# Substitutions in a nanobody against the signal recognition particle 19 kDa protein

The target was the signal recognition particle 19 kDa protein from Nitrososphaerota.

Target sequence: MLKTRSRDYKVIWPVYFERRVSRGGGRRVPSKLALDNVTVDRIVKACRELGLEYEVFEGAYPSMWWRRTGYVVVKADGVKKEELIRRIASAMKKR

Starting nanobody, numbered sequentially along the chain: QVQLVESGGGLVQAGGSLRLSCAASGFRYNVDNMYWYRQAPGKEREWVAAISLSTGNTRYADSVKGRFTISRDNAKNTVYLQMNSLKPEDTAVYYCNVVEFPDDDSAYLYWGQGTQVTVSA

Computed backbone of the complex, before any changes:
């Protein structure tokens, strides 16, 4: 039996959290929640601590095609993307 | 609806070769890459290889670099994984995967059913 699966996930890029990236360049959090040297591994650790379902993929953020950081897709049951980003940023900040 | 059709798995002795295929259809939104992943019993699924659909650029996990080659048919949305110099640790279910981007914030994940690759000593 041939089956494919699709699920609605929110895309979470490391650039969203980078203090040294402008809002126009892709940062999605205020400077207070921003961090240096954000990696997929740090995002994954935060997702695990928050009990979030996630999956990791290879890729580069479009405006930073030369930096292949990867990204995380996170199942966001009833949570808006901006709130999800805030929760992940806060979890990473506490470490 | 997106469909992924995998084929080419089987039983092979160490040092042997196999070629996996994944035919994809039904995309409605942007798809940047096609991926191969594998999952051995009791282990988490791990990335193996990726190919960009727009540029043809390829990437590989360190554990398979130099032994595996991902490629695609330009006339079809079909990707291949040529696996050479197979080792017992390559034994796993191999999955084709795409991520479809309906917008800048969302993703749809599609996984094939997988194809078993078994490498005997």
């Amino acid at each position: 039996m041939l089956k494919t699966r699709s699920r609605d996930y929110k895309v979470i890029w490391p650039v969203y959290f980078e203090r040294r990236v402008s809002r126009g360049g892709g940062r999605r959090v205020p400077s207070k929640l921003a961090l240096d040297n954000v990696t997929v591994d740090r995002i994954v650790k935060a997702c695990r601590e928050l009990g979030l379902e996630y999956e990791v993929f290879e890729g580069a953020y479009p405006s930073m095609w030369w930096r292949r950081t990867g990204y995380v897709v996170v199942k966001a049951d009833g949570v808006k993307k901006e709130e999800l980003i805030r929760r992940i940023a806060s979890a990473m900040k506490k470490r | 609806q997106v469909q992924l059709v995998e084929s080419g798995g089987g039983l092979v002795q160490a040092g042997g070769s196999l070629r996996l295929s994944c035919a994809a259809s039904g995309f409605r939104y942007n798809v940047d890459n096609m991926y191969w992943y594998r999952q051995a019993p009791g282990k988490e699924r791990e990335w193996v290889a990726a190919i960009s659909l727009s540029t043809g650029n390829t990437r590989y996990a360190d554990s398979v670099k130099g032994r595996f080659t991902i490629s695609r048919d330009n006339a079809k949305n079909t990707v291949y994984l040529q696996m050479n110099s197979l080792k017992p640790e390559d034994t796993a279910v191999y999955y084709c995967n795409v991520v479809e981007f309906p917008d800048d914030d969302s993703a749809y994940l599609y996984w094939g059913q997988g194809t078993q690759v078994t490498v005997s000593a």

All structures and binding outcomes described here were computed, not measured.

## Step 1: D104->H + Y108->F + L109->V

The prediction for these CDR3 substitutions: probably a better binder. Y108 had only grazed target R7, whereas F108, lacking the hydroxyl, lay against target R5, S6 and R7. The smaller V109 kept leucine's contacts with target F57 and V73 but gave up Y9 and E55. H104 stayed peripheral, like the aspartate before it.

The better-seated ring may have outweighed the losses, although no substitution was tested alone. This design became the baseline.

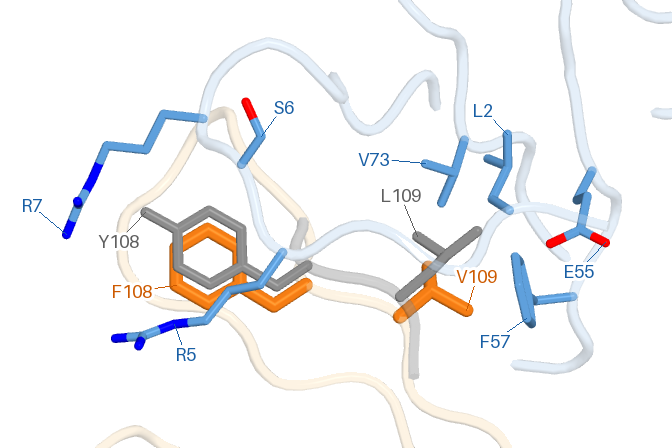
L109->V and Y108->F near target R5, S6, R7, F57 and V73, with old side chains gray, new ones orange and target residues blue. In every panel, a dashed line is a polar contact in that particular model; some don't hold up in repeat predictions, and the text doesn't count them.

## Step 2: F101->Y + V109->I

I'd call this pair a heavy loser for predicted binding. In the baseline's CDR3, F101 rested on target Y71, and V109 on target F57 and V73. The variant could not be placed reliably, leaving no new contacts to inspect. An added hydroxyl or a larger branched side chain may have fitted this largely nonpolar patch poorly. The baseline stood.

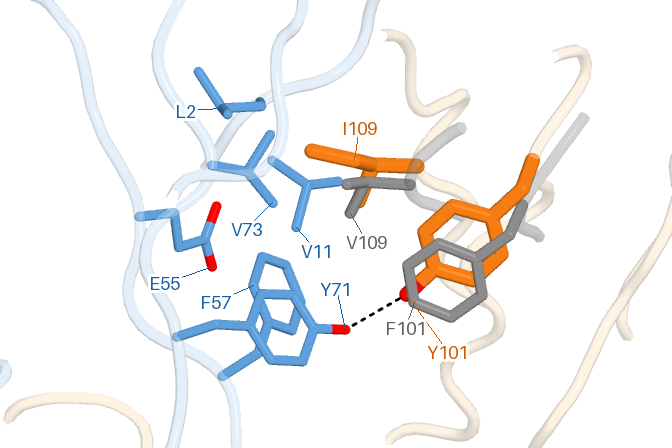
V109->I and F101->Y beside target V11, F57, Y71 and V73.

## Step 3: V99->L + P102->A

These CDR3 substitutions likely disfavored complex formation, by a large computed margin. V99 had sat against target F57, while P102 only brushed target R7. No dependable bound structure emerged. Leucine might have crowded F57, or losing proline's rigidity might have loosened the loop, and neither change was kept.

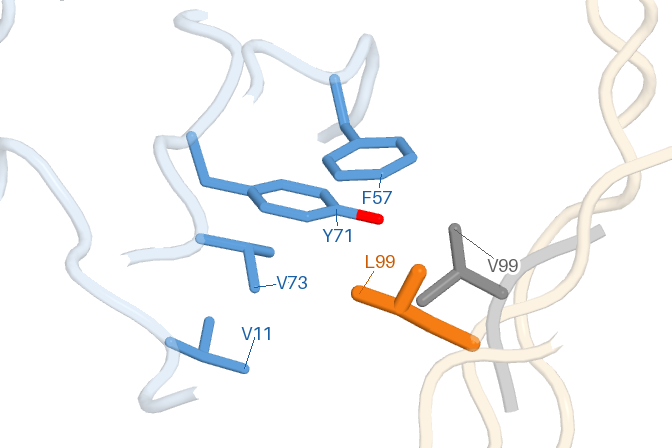
V99->L with target V11, F57, Y71 and V73.

## Step 4: R59->Q + D105->Y

The forecast here: probably a much worse binder. R59 in CDR2 had formed a salt bridge with target E58. D105 in CDR3 had paired with target R28 and K81, while its backbone hydrogen-bonded to target V11 and K81. Neutral replacements cannot form salt bridges, which may explain why the model found no convincing placement. The pair was discarded.

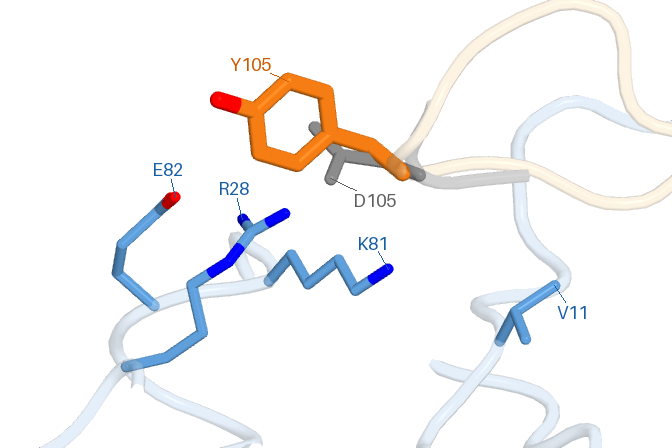
D105->Y among target V11, R28, K81 and E82.

## Step 5: V31->I + D103->G + F108->Y

On the predictions, I'd call this set a major loser for binding. V31 in CDR1 had made no consistent target contact, but D103 had formed a salt bridge with target R7, and F108 had covered target R5 through R7. The new binding geometry was uncertain. Glycine's flexibility and the restored hydroxyl could together have unsettled CDR3 along this stretch. The baseline was unchanged.

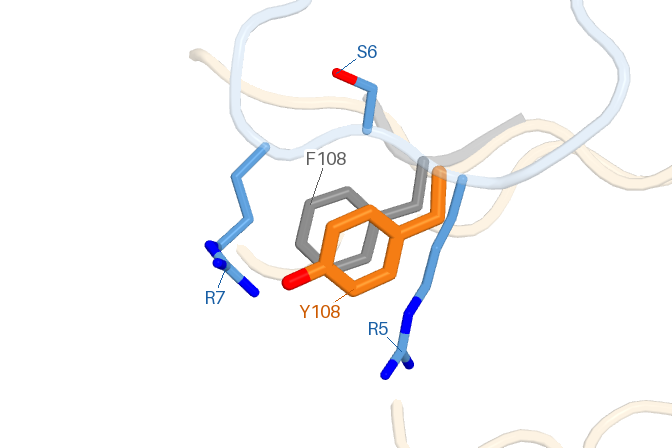
F108->Y alongside target R5, S6 and R7.

## Step 6: V99->L + F108->Q

This combination likely worked strongly against complex formation, according to the model. It enlarged the side chain facing target F57 and replaced the ring along target R5 through R7 with a flexible amide. No trustworthy arrangement resulted, and the pair was dropped. V99->L had now appeared in two poor variants, but always with a partner, so its own effect remained unknown.

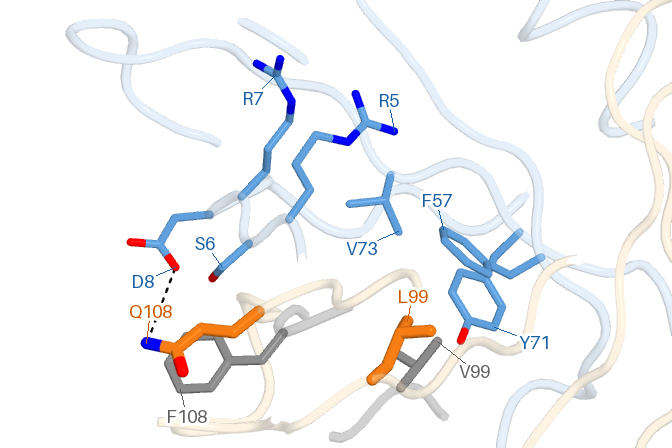
F108->Q and V99->L with target R5, S6, R7 and F57.

## Step 7: D105->Y + F108->Y

The computed verdict: probably a far weaker binder. The substitutions removed the negative charge facing target R28 and K81 and returned a hydroxyl to the ring beside target R5 through R7. The complex was too uncertain to read contacts from. Since the starting design had accommodated Y108, losing D105 seemed the likelier cause. Neither substitution was carried forward.

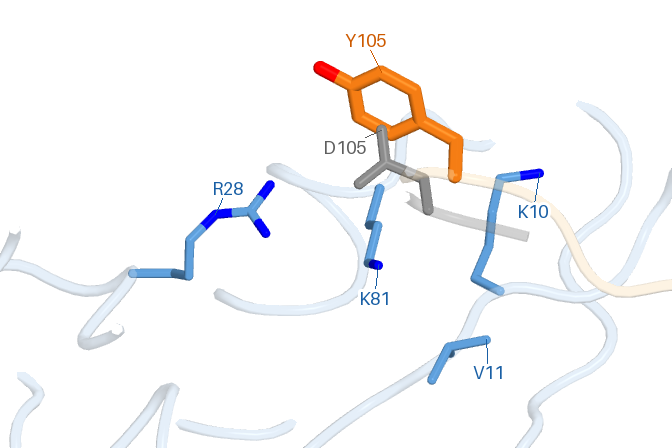
D105->Y next to target K10, V11, R28 and K81.

## Step 8: R59->K + D105->Q

I'd rate this pair a big loser for modelled binding. K59 preserved the salt bridge to target E58, though it no longer leaned on target R68. Q105 retained the backbone hydrogen bond to target V11 and still touched K81, but lost the salt bridges to target R28 and K81. Binder V109 also slipped off target V73.

Because charge pairing survived at binder position 59, suspicion fell mainly on the missing carboxylate at 105. The baseline held.

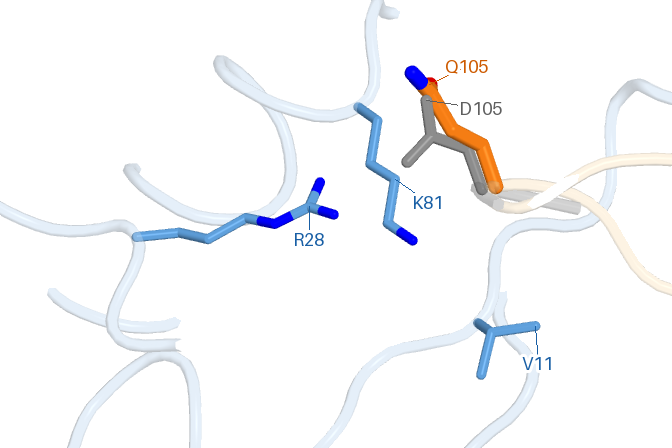
D105->Q with target V11, R28 and K81.

## Step 9: R28->N + Y110->W

These substitutions likely favored complex formation, as computed. The binder's own R28, in CDR1, had placed a positive charge near target R5. Neutral N28 only skimmed that arginine, presumably easing the repulsion.

In CDR3, W110 gave up tyrosine's hydrogen bond to target R5 but remained against it, and a broad indole ring generally suits an arginine partner. Either change could have supplied the gain, and both entered the baseline.

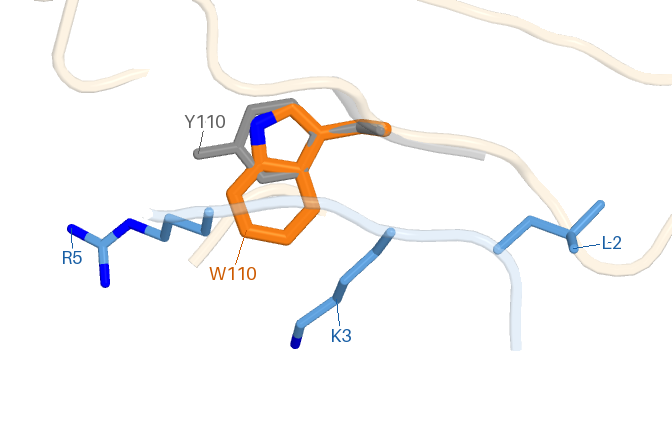
Y110->W near target L2, K3 and R5.

## Step 10: F108->N + V109->L + W110->Y

The predicted result: probably a much poorer binder. N108 hydrogen-bonded to target S6 but lost phenylalanine's packing against R5 and R7. Y110 lay against target K3 instead of R5, while L109 added target Y9 but lost its backbone hydrogen bonding to T4. Binder D103 and S106 also lost their polar links to target R7.

The new contacts apparently could not replace the hold on these arginines, and the set was rejected.

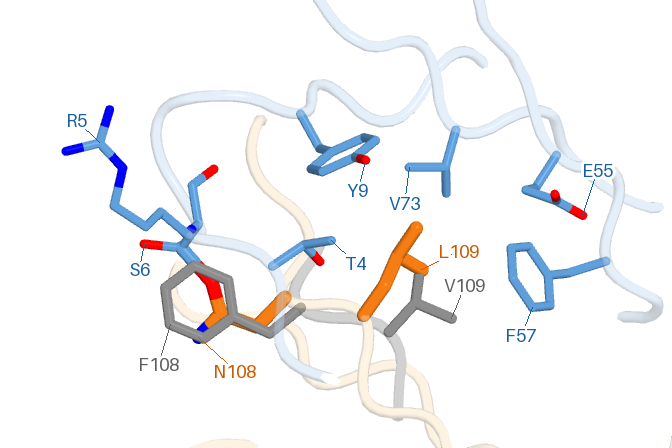
V109->L and F108->N with target T4, R5, S6, Y9 and F57.

## Step 11: F108->N + V109->L

I'd call these two a severe loser for expected binding. N108 touched target R5 without spanning S6 and R7. L109 kept target F57 and V73 and reached L2, but its backbone let go of T4. Binder D103 and S106 again disengaged from target R7.

W110 was intact this time, so this pair was enough for a large predicted drop. The baseline remained that of step 9.

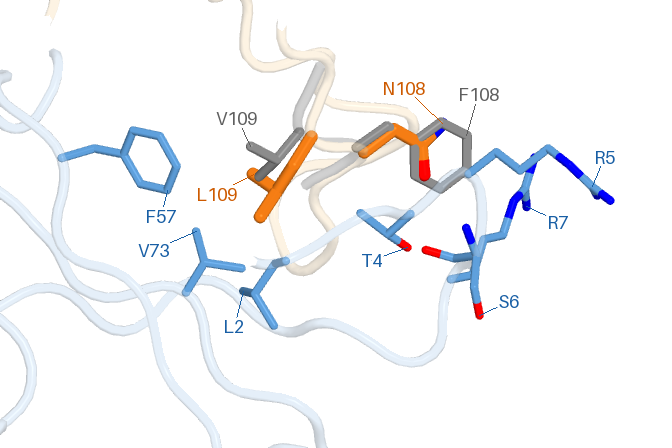
V109->L and F108->N beside target L2, T4, R5, R7, F57 and V73.

## Step 12: N28->I + N33->S + W110->Y

This trio likely disfavored the modelled complex sharply. In CDR1, I28 lost asparagine's faint touch on target R5, and position 33 had no lasting contact before or after. More visibly, Y110 failed to hold the target where W110 had rested on R5, and binder S106 lost its hydrogen bond to the target R7 backbone.

That suggested tryptophan was valuable, without excluding effects on CDR1's shape. None of the three was retained.

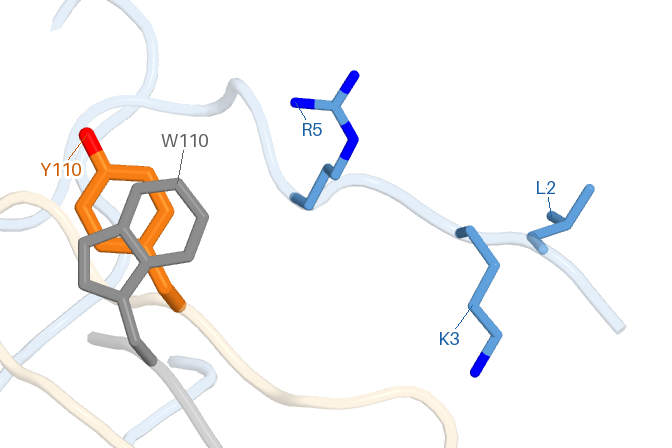
W110->Y with target L2, K3 and R5.

## Step 13: N97->P + S106->R

The model's reading: probably a better binder. At the base of CDR3, P97 settled against target F57, which asparagine had scarcely reached. Binder V109 gained target Y9, and framework W111 hydrogen-bonded to target E55.

There were costs too. R106 gave up serine's contacts with target R7 and only grazed Y9 and V11, binder D103 lost its salt bridge, and binder A107 and V109 left target V73. Proline's nonpolar ring against an aromatic side chain offered a plausible reason for the net gain, though it was not isolated. Both substitutions joined the baseline.

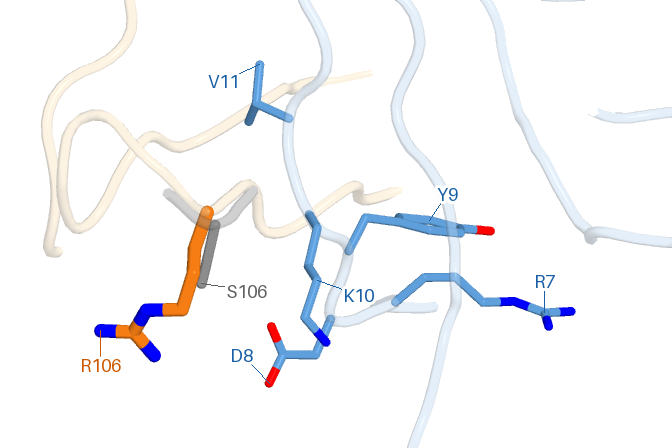
S106->R along target R7, D8, Y9, K10 and V11.

## Step 14: Y35->H + D105->Y + R106->M

I'd judge this set a substantial loser for predicted binding. Y105 kept the backbone hydrogen bonds to target V11 and K81 but forfeited the salt bridges to target R28 and K81. H35 in CDR1 added packing against target F57 while losing its hydrogen bond to the E58 backbone, and M106 met target D8. Binder W111 came away from target E55 and F57.

Extra packing seemed not to compensate, in keeping with the other variants lacking D105. The baseline stayed.

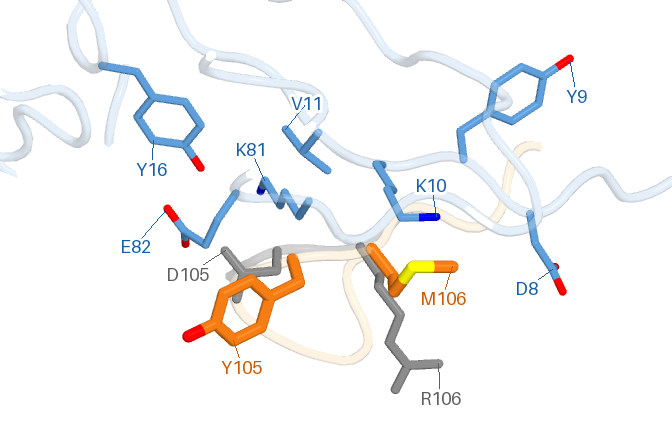
D105->Y and R106->M near target D8, V11 and K81.

## Step 15: Y35->S + V109->Y

This pair likely disfavored complex formation in the prediction, though less drastically. The nanobody shifted on the target. S35 left target E58 to hydrogen-bond with E55. The bulkier Y109 lost target F57, lay against Y9 and V73, and hydrogen-bonded to E55 and the S6 backbone.

In the framework, Y37 exchanged target F57 and E58 for E55, and E44 lost its salt bridge to target R48. The new bonds appeared to come at the price of a better overall fit, and the pair was set aside.

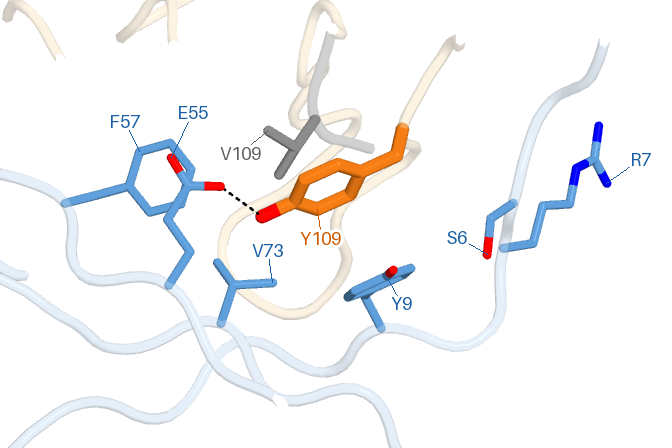
V109->Y among target S6, Y9, E55, F57 and V73.

## Step 16: P97->N + H104->W

The expectation from the model: probably a far worse binder. N97 hardly reached target F57, where proline had been well seated. W104 found target P62 and made a backbone hydrogen bond to target W13, but binder Y37 and W111 lost their hydrogen bonds to target E58 and E55, respectively.

Earlier baselines had tolerated N97, so the bulky tryptophan may have contributed by repositioning CDR3. Neither substitution was adopted.

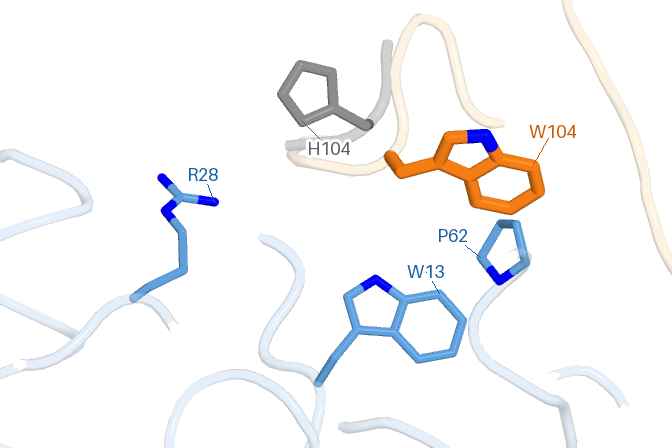
H104->W with target W13, R28 and P62.

## The resulting design

The best design came from step 13 and was predicted to bind far better than the start. It carried R28->N + N97->P + D104->H + S106->R + Y108->F + L109->V + Y110->W, and its interface was modelled with confidence.

Final sequence: QVQLVESGGGLVQAGGSLRLSCAASGFNYNVDNMYWYRQAPGKEREWVAAISLSTGNTRYADSVKGRFTISRDNAKNTVYLQMNSLKPEDTAVYYCPVVEFPDHDRAFVWWGQGTQVTVSA

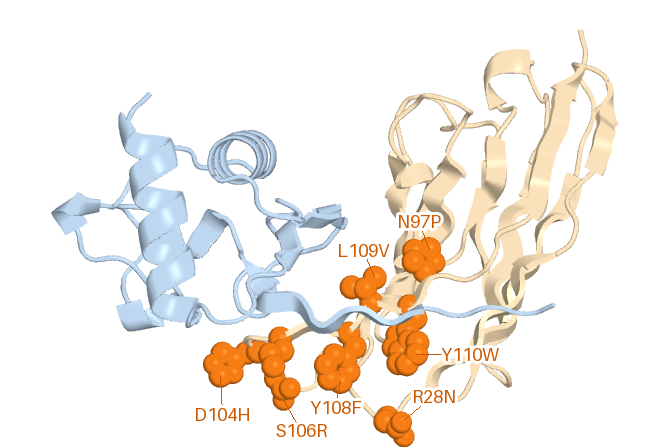
The whole final complex, with the target pale blue, the binder pale orange and side chains that differ from the start as orange spheres.

## What this target wants from a binder

The predictions favored a CDR3 running alongside a target strand, with binder D105 and A107 pairing backbone to backbone with target V11 and Y9. They favored aspartate at 105, facing target R28 and K81. Every variant with a neutral residue there fared far worse, even when the backbone pairing survived.

Around target F57, the preferred binder side chains were compact and nonpolar: P97, V99 and V109. Binder aromatics completed that surface, with Y37 and W111 on target F57, Y35 and W47 on E58, and F101 on V11 and Y71. Binder R59 and E44 supplied opposite charges to target E58 and R48.

Near target R5, the favored combination was aromatic F108 and W110 with neutral N28 on the binder. The salt bridge from binder D103 to target R7 appeared negotiable, since an improved design lost it.

Substitutions always came in groups, so these preferences are inferences. With that limit, the predictions argued against neutralizing binder D105, putting an amide side chain at 108, enlarging 99 or 109, or returning 110 to tyrosine.